A methionine on one of the target's helices is the landmark of this binding site, offering a flexible, greasy side chain beside a loop of small and polar residues. The target is a DUF1311 domain-containing protein from Sphingomonas paeninsulae, and the binder is a nanobody of 118 residues. All structures and outcomes here are computed predictions, not measurements.

Target sequence: MIALLIMAAAATCADATTQLEMTMCAGNDAARADVNINRQWSVTYGVMKKRDGSDKTRGGGPGYAPTLLAAQRAWLQFRDKQCVVEGLEYSGGSMQPMIIASCRARMTDMRTKQLAKLVESK

Starting nanobody: QVQLVESGGGLVQAGGSLRLSCAASGSDFIGRTMGWYRQAPGKQRDFLAVIAKSGRQRYADSVKGRFTISRDNAKNTAYLQMNSLKVEDTAVYYCAAFLYGEYWTLYWGQGTQVTVSS

The predicted pose of the binder on its target:
Amino acid sequence: MIALLIMAAAATCADATTQLEMTMCAGNDAARADVNINRQWSVTYGVMKKRDGSDKTRGGGPGYAPTLLAAQRAWLQFRDKQCVVEGLEYSGGSMQPMIIASCRARMTDMRTKQLAKLVESK
Amino acid sequence: QVQLVESGGGLVQAGGSLRLSCAASGSDFIGRTMGWYRQAPGKQRDFLAVIAKSGRQRYADSVKGRFTISRDNAKNTAYLQMNSLKVEDTAVYYCAAFLYGEYWTLYWGQGTQVTVSS
């Protein structure tokens, strides 16, 4: 089921030529990126909470999990504002939603990789 | 990452012809759709033509019958043949690539000037 849907979307997007088709493809990428970051967030945040429970060196300040949560909230605001900026070059045009969605997908996948790196073994 | 380099621009008399080339280099030219856009001074960047990997094409109404997009996947190159040029076609012409791999991502070339004189 999932593999069949992915193949159909890939074939459709490989042949996209209208602005509507291209915007839908960028939107699909943004939706996939959102699913992936939510999955990675659960893993990374869980590890950070576990580190807080076992860390005996922390003074009186925030631990790993609250610090990461603050960083994630700042990143979310940055992503949304940056993607609006990128879309402004196309303001009032039919390309604007495609550019915003493509930016959202790119920045979200980059953040997912950053979150994954925080919990990679060395 | 993809780099797009346009060439073939220049000065041409009205009624003349010009062929633009867009050489793509980097991770994946063969992914998706290549396109041509143009931007005249003080105007937004306007769609002209796109060509999918399969050869499926689409044109803006303003250039149908005068402009032809094509691609050579072996050379990682897209072309825009422009015939019956008008002074109104004077603009910077940009190649675009819409990649499929990691994301549906738009890349632009640096642009090539086309000037049509009367």

Numbering runs sequentially along each chain, without an antibody scheme. At the outset, that methionine, the target's Met22, lies against Phe98 and Trp104 in the binder's third complementarity-determining region (CDR3), while CDR1 and CDR2 meet the neighboring loop. Each variant is built on the best design so far, called the template, and compared with it. Changed residues always belong to the binder.

## Variant 1: Positions 33, 52 and 56

Thr33→Ala in CDR1 is combined with Ala52→Pro and Arg56→Lys in CDR2. Thr33 hydrogen-bonds to the backbone of the target's Ala16, and Ala52 rests on its Asp15. Arg56 forms salt bridges with the target's Asp15 and Glu21 and hydrogen bonds with its loop.

Predicted binding is essentially unchanged, and the template stays. Ala33 has no lasting contact, Pro52 leans on the target's Thr17, and Lys56 only grazes it. New hydrogen bonds from the binder's Tyr100 and Trp104 may offset the losses.

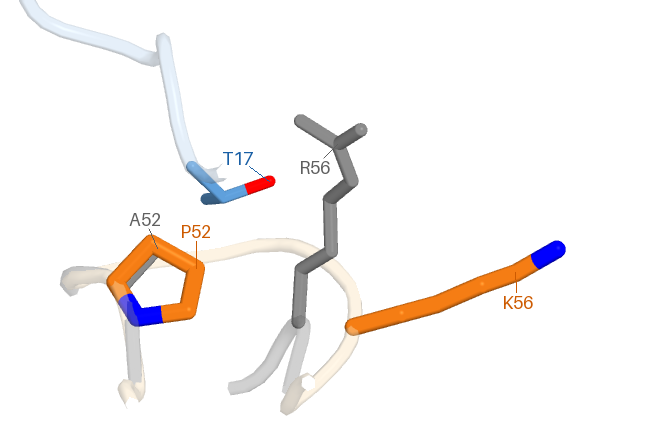
Arg56→Lys and Ala52→Pro near the target's Thr17, with old side chains in gray, new ones in orange and target residues in blue. In every panel, a dashed line is a polar contact in that particular model; a bond that most other predictions lack is treated as absent in the text.

## Variant 2: Position 33

Thr33→Tyr puts a large ring in place of the small residue bonded to the target's Ala16 backbone.

Modeled association is disfavored relative to the template, which is kept. No reliable pose emerges, but tyrosine may be too bulky so close to the target's main chain.

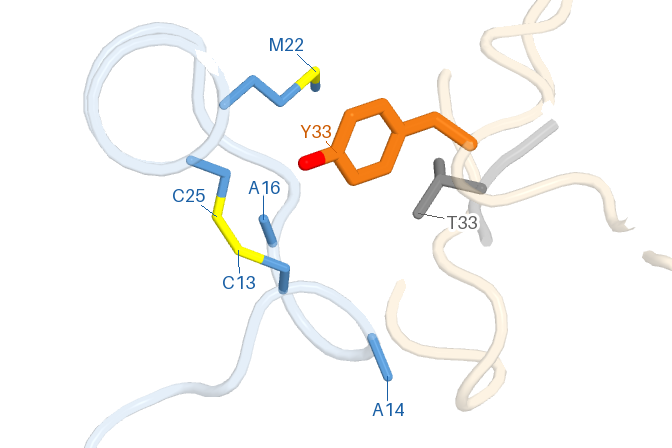
Thr33→Tyr with the target's Cys13, Ala14, Ala16, Met22 and Cys25.

## Variant 3: Position 54

Ser54→Phe, in CDR2, removes a hydroxyl that hydrogen-bonds to the target's Asp15.

In the model, this change enhances binding, and the variant becomes the template. Phe54 merely brushes Asp15, which does little to explain the gain. The benefit may arise in CDR3, where Tyr100 now hydrogen-bonds to the target's Asp29, and Trp104 trades its bond to Asp29 for one to the Met22 backbone.

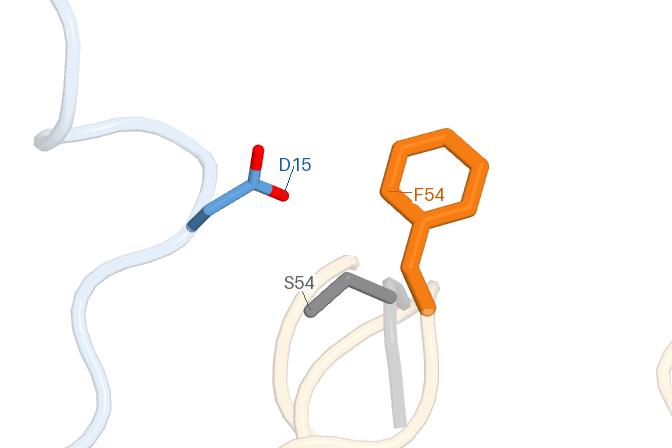
Ser54→Phe beside the target's Asp15.

## Variant 4: Position 33

Thr33→Asp introduces a charge where threonine now lightly touches the target's Ala14, Ala16 and Met22.

The variant is predicted to be a far inferior binder and is dropped. Its placement is uncertain, though a carboxylate would probably be poorly solvated among these nonpolar side chains.

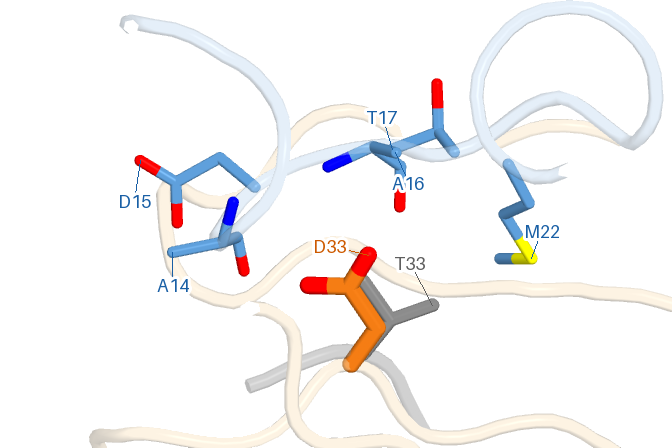
Thr33→Asp, overlaid on the template's pose, with the target's Ala14, Ala16 and Met22.

## Variant 5: Positions 58, 98 and 102

Arg58→Phe in CDR2 accompanies Phe98→Val and Glu102→Gly in CDR3. Arg58 lies against the target's Thr17 and Thr18, Phe98 covers its Met22 and Met95, and Glu102 skims its Asp29.

Predicted binding is looser, so the template stands. The model cannot dock this variant confidently. Valine may cover the methionines poorly, and glycine may loosen CDR3, but the effects cannot be separated.

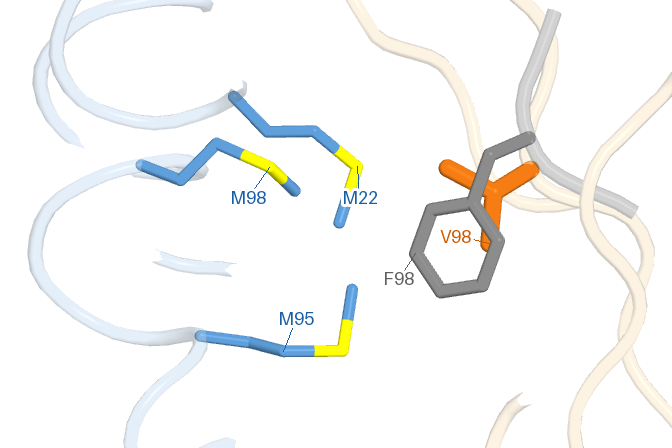
Phe98→Val with the target's Met22, Met95 and Met98.

## Variant 6: Position 103

Tyr103→Leu alters a CDR3 residue that rests against the target's helical Ala105, Arg106 and Asp109 and hydrogen-bonds to Asp109.

With leucine, the binder is expected to bind much less tightly, and the change is discarded. There is no dependable pose. Leucine keeps nonpolar bulk but presumably cannot match tyrosine's flat face and reach along the helix.

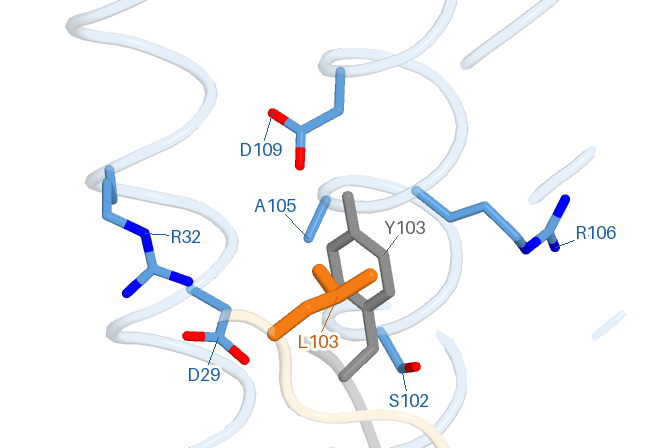
Tyr103→Leu with the target's Ala105, Arg106 and Asp109.

## Variant 7: Positions 32, 52 and 103

Arg32→Leu in CDR1 joins Ala52→Leu and Tyr103→Gln. The binder's Arg32 has no consistent partner, Ala52 grazes the target's Asp15 and Thr17, and Tyr103 holds its place on the helix.

The prediction is a large decrease in binding, leaving the template in place. The complex is not modeled with confidence. Losing Tyr103 could suffice, although the leucines may contribute.

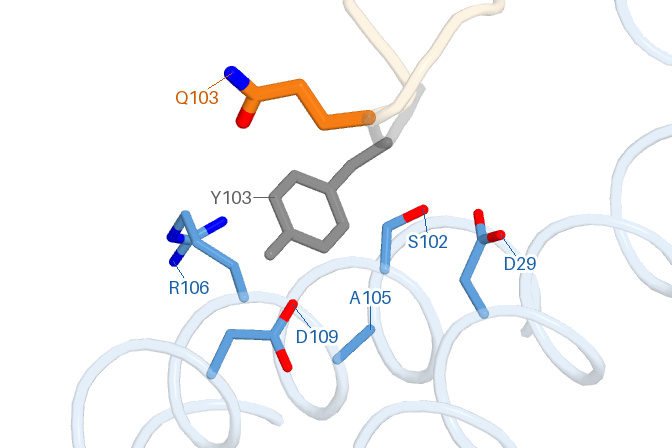
Tyr103→Gln, overlaid on the template's pose, with the target's Ala105, Arg106 and Asp109.

## Variant 8: Position 103

Tyr103→Phe keeps the ring that lies against the target's Ala105 and Arg106, deleting only the hydroxyl bonded to Asp109.

Computed association is strongly disfavored, and tyrosine stays. No trustworthy pose is found. An aromatic ring alone seems insufficient, so the length or polarity of tyrosine's tip may matter.

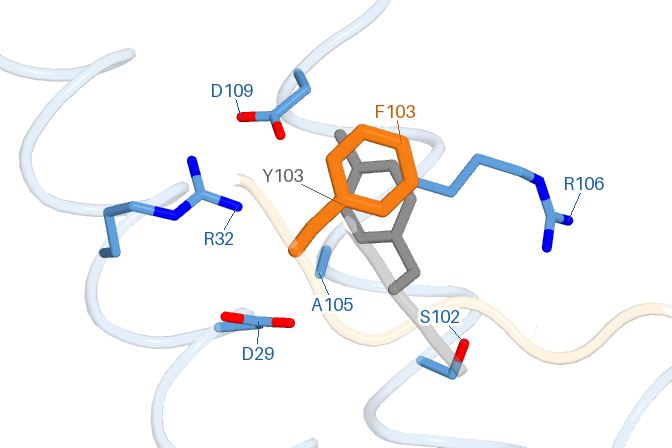
Tyr103→Phe with the target's Ala105, Arg106 and Asp109.

## Variant 9: Position 103

Tyr103→Glu places an acid where the ring meets the target's Ala105, Arg106 and Asp109.

As modeled, the change severely impairs binding and is rejected. The pose is unresolved. Glutamate could in principle pair with Arg106, but it lacks the ring and may be repelled by Asp109.

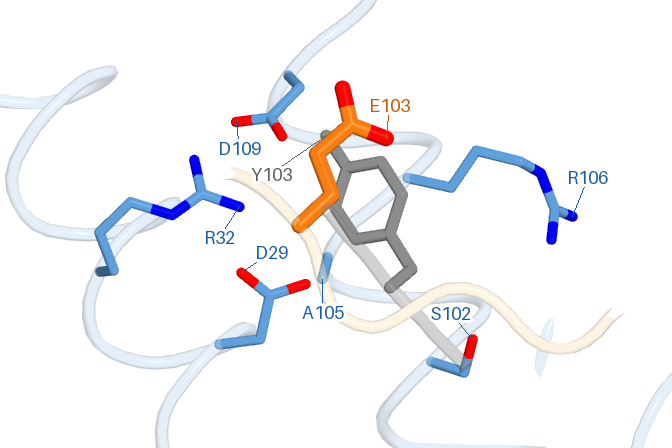
Tyr103→Glu with the target's Ala105, Arg106 and Asp109.

## Variant 10: Positions 32, 58 and 103

Arg32→Lys, Arg58→Ile and Tyr103→Ile come together. The binder's Arg32 lacks a steady contact, Arg58 rests on the target's Thr17 and Thr18, and Tyr103 spans its Ala105, Arg106 and Asp109.

The result is predicted to be much inferior to the template, which remains. No convincing complex is obtained. Replacing tyrosine with short, branched isoleucine is a plausible cause, though it is not tested alone.

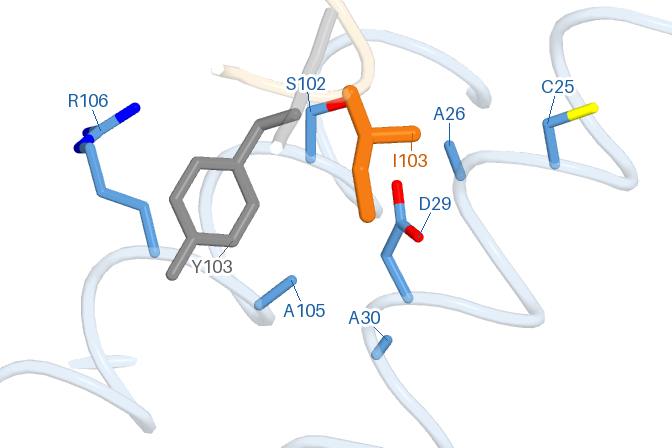
Tyr103→Ile, overlaid on the template's pose, with the target's Asp29, Ala105 and Arg106.

## Variant 11: Positions 58, 98 and 103

Arg58→Phe and Phe98→Val return, now with Tyr103→His. The original residues touch, respectively, the target's loop threonines, its Met22 and Met95, and its helix around Arg106.

A far looser binder is predicted, and nothing is carried forward. The docking is unreliable. Histidine is aromatic and polar but shorter than tyrosine; its effect cannot be isolated, since the other changes also appear in the unfavorable variant 5.

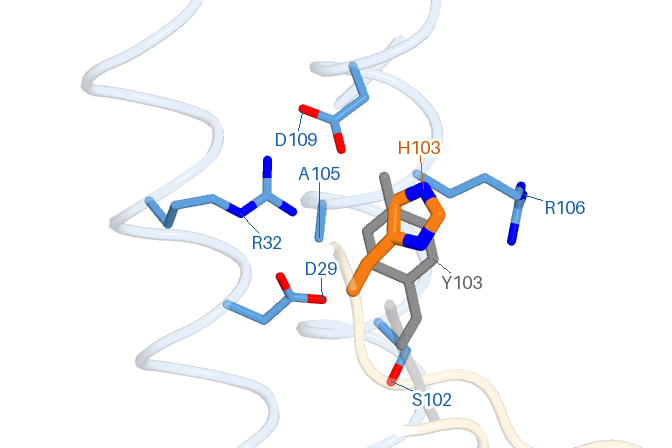
Tyr103→His with the target's Ala105, Arg106 and Asp109.

## Variant 12: Position 54

Phe54→Ile exchanges a ring that just reaches the target's Asp15 for a branched aliphatic group.

The variant is expected to bind about as tightly, so Phe54 stays. Isoleucine makes the same glancing contact, while the binder's Arg56 stops packing against the target's Thr17. This peripheral position seems not to need an aromatic ring.

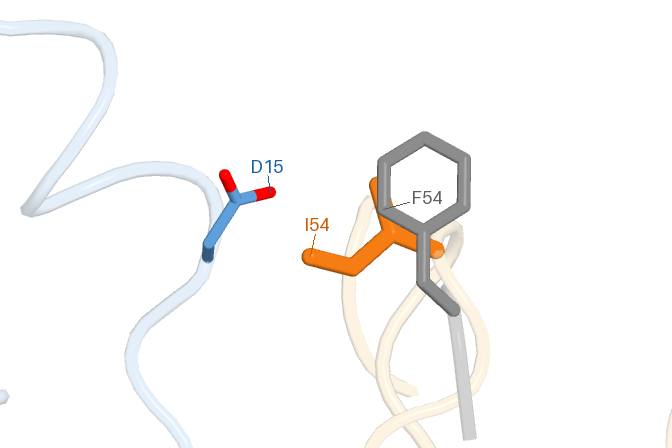
Phe54→Ile beside the target's Asp15.

## Variant 13: Position 100

Tyr100→His shrinks a CDR3 residue that lies against the target's Cys13, Cys25 and Asp29 and hydrogen-bonds to Asp29.

Predicted binding increases greatly, making this the new template. His100 retains Cys13 and the bond to Asp29 but leaves Cys25. The binder's Glu102 gains a salt bridge and a backbone hydrogen bond with the target's Arg32, suggesting that the smaller ring lets CDR3 settle differently. Tyr103 loses contact with the target's Asp109, so that hydrogen bond cannot fully explain the preference for tyrosine.

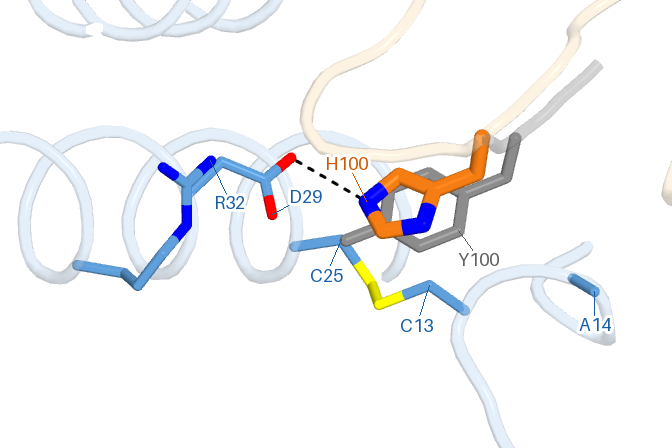
Tyr100→His with the target's Cys13, Cys25, Asp29 and Arg32.

## Variant 14: Position 103

Tyr103→Asn puts a small amide in place of the ring, which now rests on the target's Ala105 and Arg106.

Association is heavily disfavored in the prediction, and the template is retained. Although the pose is uncertain, asparagine probably offers too little surface to cover this stretch of helix.

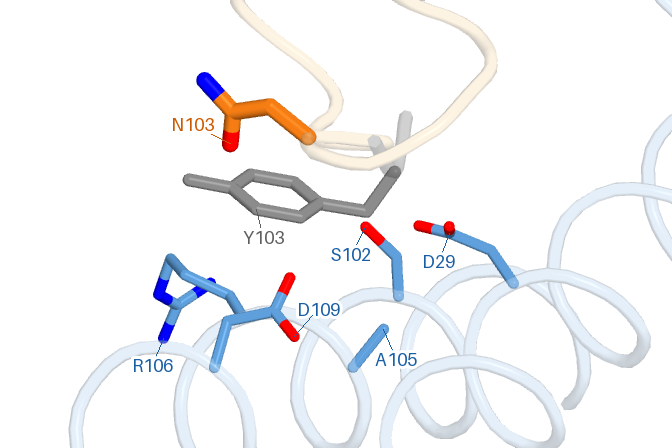
Tyr103→Asn with the target's Ala105, Arg106 and Asp109.

## Variant 15: Position 53

Lys53→Ser shortens and neutralizes a CDR2 residue in slight contact with the target's Ala14.

The model indicates impaired binding, so lysine is kept. Serine touches Ala14 just as lightly, leaving the decline unexplained by contacts. Lysine's charge might help at longer range, given the target's nearby Asp15.

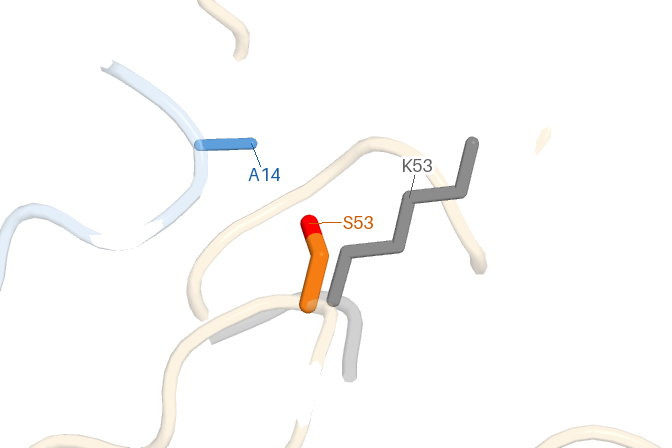
Lys53→Ser beside the target's Ala14.

## Variant 16: Positions 32, 56 and 102

Arg32→Thr, Arg56→Lys and Glu102→Ser are combined. The binder's Arg32 has no stable contact, while Arg56 engages the target's Asp15 backbone, Thr17 and Glu21. Glu102 pairs with the target's Arg32 but also sits near the like charge of its Asp109.

This binder is predicted to be superior and becomes the template. Thr32 remains unengaged, and Lys56 keeps the Thr17 contact and Glu21 salt bridge without the Asp15 bond. The binder's Ser102 preserves the backbone hydrogen bond to the target's Arg32. Relief of repulsion from Asp109 may outweigh the lost salt bridge to Arg32, but no single change can be credited.

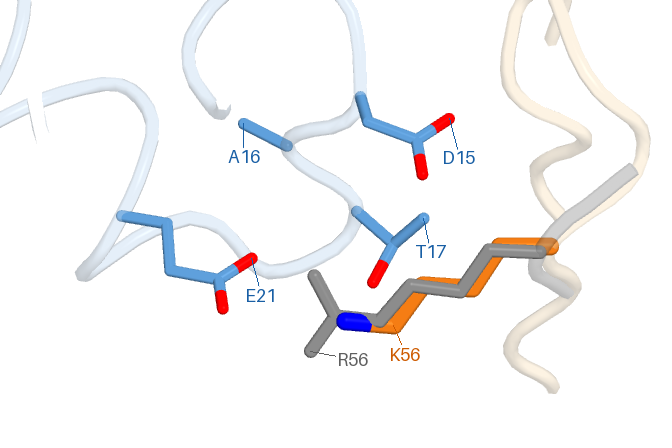
Arg56→Lys with the target's Asp15, Thr17 and Glu21.

## Variant 17: Position 103

Tyr103→Pro replaces the ring lying on the target's Ala105 and Arg106 with a residue that constrains the backbone.

Much looser binding is predicted, and the template holds. Proline only skims the target's Asp29 and Arg32. The binder's His100, Ser102 and Trp104 lose their existing hydrogen bonds, and new bonds elsewhere apparently do not compensate. Proline probably both abandons the helix and distorts CDR3.

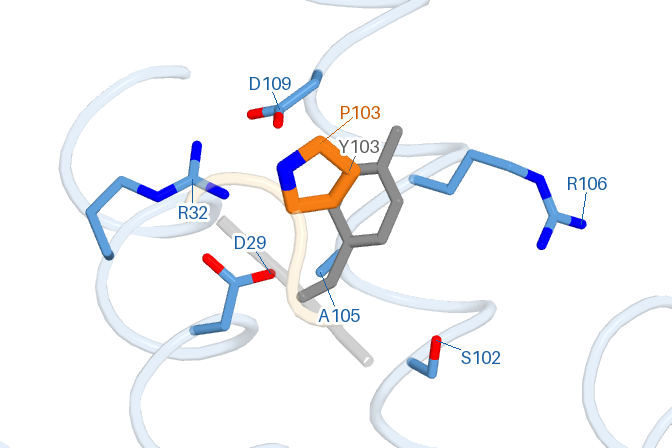
Tyr103→Pro with the target's Asp29, Arg32, Ala105 and Arg106.

## Variant 18: Positions 58, 102 and 103

Arg58→Ala, Ser102→Thr and Tyr103→Phe are made together. Arg58 touches the target's Thr17 and Thr18, the binder's Ser102 bonds through its backbone to the target's Arg32, and Tyr103 covers Ala105 and Arg106.

The variant is expected to bind far less tightly and is set aside. Thr102 keeps the backbone bond, but Ala58 loses Thr18 and Phe103 loses Ala105. Thinner packing may be responsible, consistent with the result for Phe103 alone in variant 8.

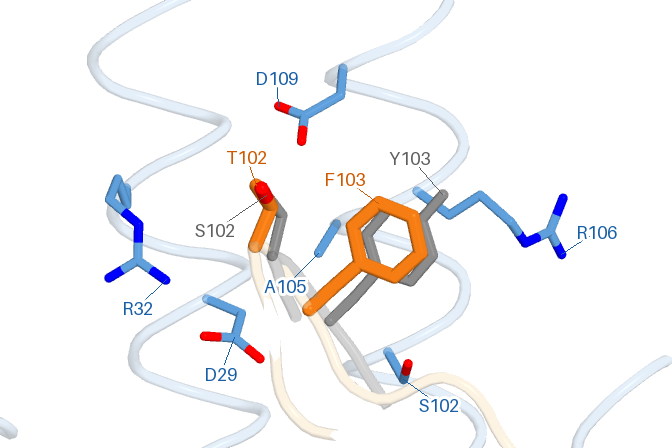
Tyr103→Phe and Ser102→Thr with the target's Arg32, Ala105 and Arg106.

## What the target asks of a binder

The best design is variant 16, carrying Arg32→Thr, Ser54→Phe, Arg56→Lys, Tyr100→His and Glu102→Ser. It is predicted to bind far better than the starting nanobody, with a confidently modeled interface.

Final sequence: QVQLVESGGGLVQAGGSLRLSCAASGSDFIGTTMGWYRQAPGKQRDFLAVIAKFGKQRYADSVKGRFTISRDNAKNTAYLQMNSLKVEDTAVYYCAAFLHGSYWTLYWGQGTQVTVSS

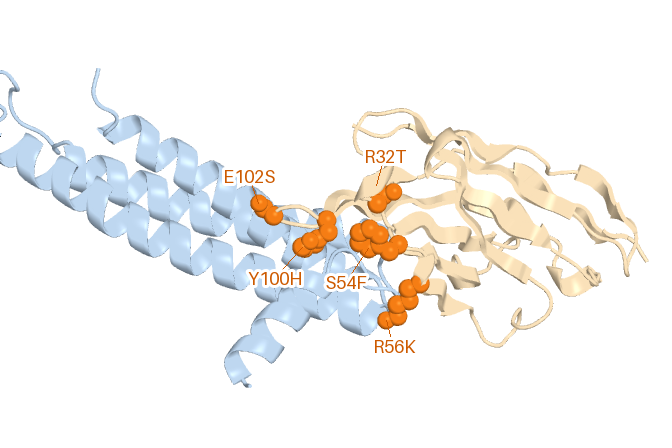
The final complex, with the target in pale blue, the binder in pale orange and side chains that differ from the start as orange spheres.

The predictions favor a hydrophobic core. The binder's Phe98 and Trp104 cover the target's Met22 and Met98, Leu106 meets its Ile99, and framework Tyr37 and Trp108 lie against its Met95, with Trp108 also bonding to Tyr90. None of these residues is varied alone, so their importance is inferred from the structure.

Around that core, the predictions favor tyrosine at binder position 103, against the target's Ala105 and Arg106, and histidine at 100, bonded to its Asp29. The best design also has a small neutral residue at 102 and a positive charge at 56 facing the target's Glu21, although neither is tested alone. Lysine is preferred to serine at 53, phenylalanine or isoleucine serves at 54, and Arg58 packs against the loop threonines.

The changes to avoid, according to these predictions, are bulk or negative charge at binder position 33 and, above all, replacement of Tyr103, where even phenylalanine falls far short.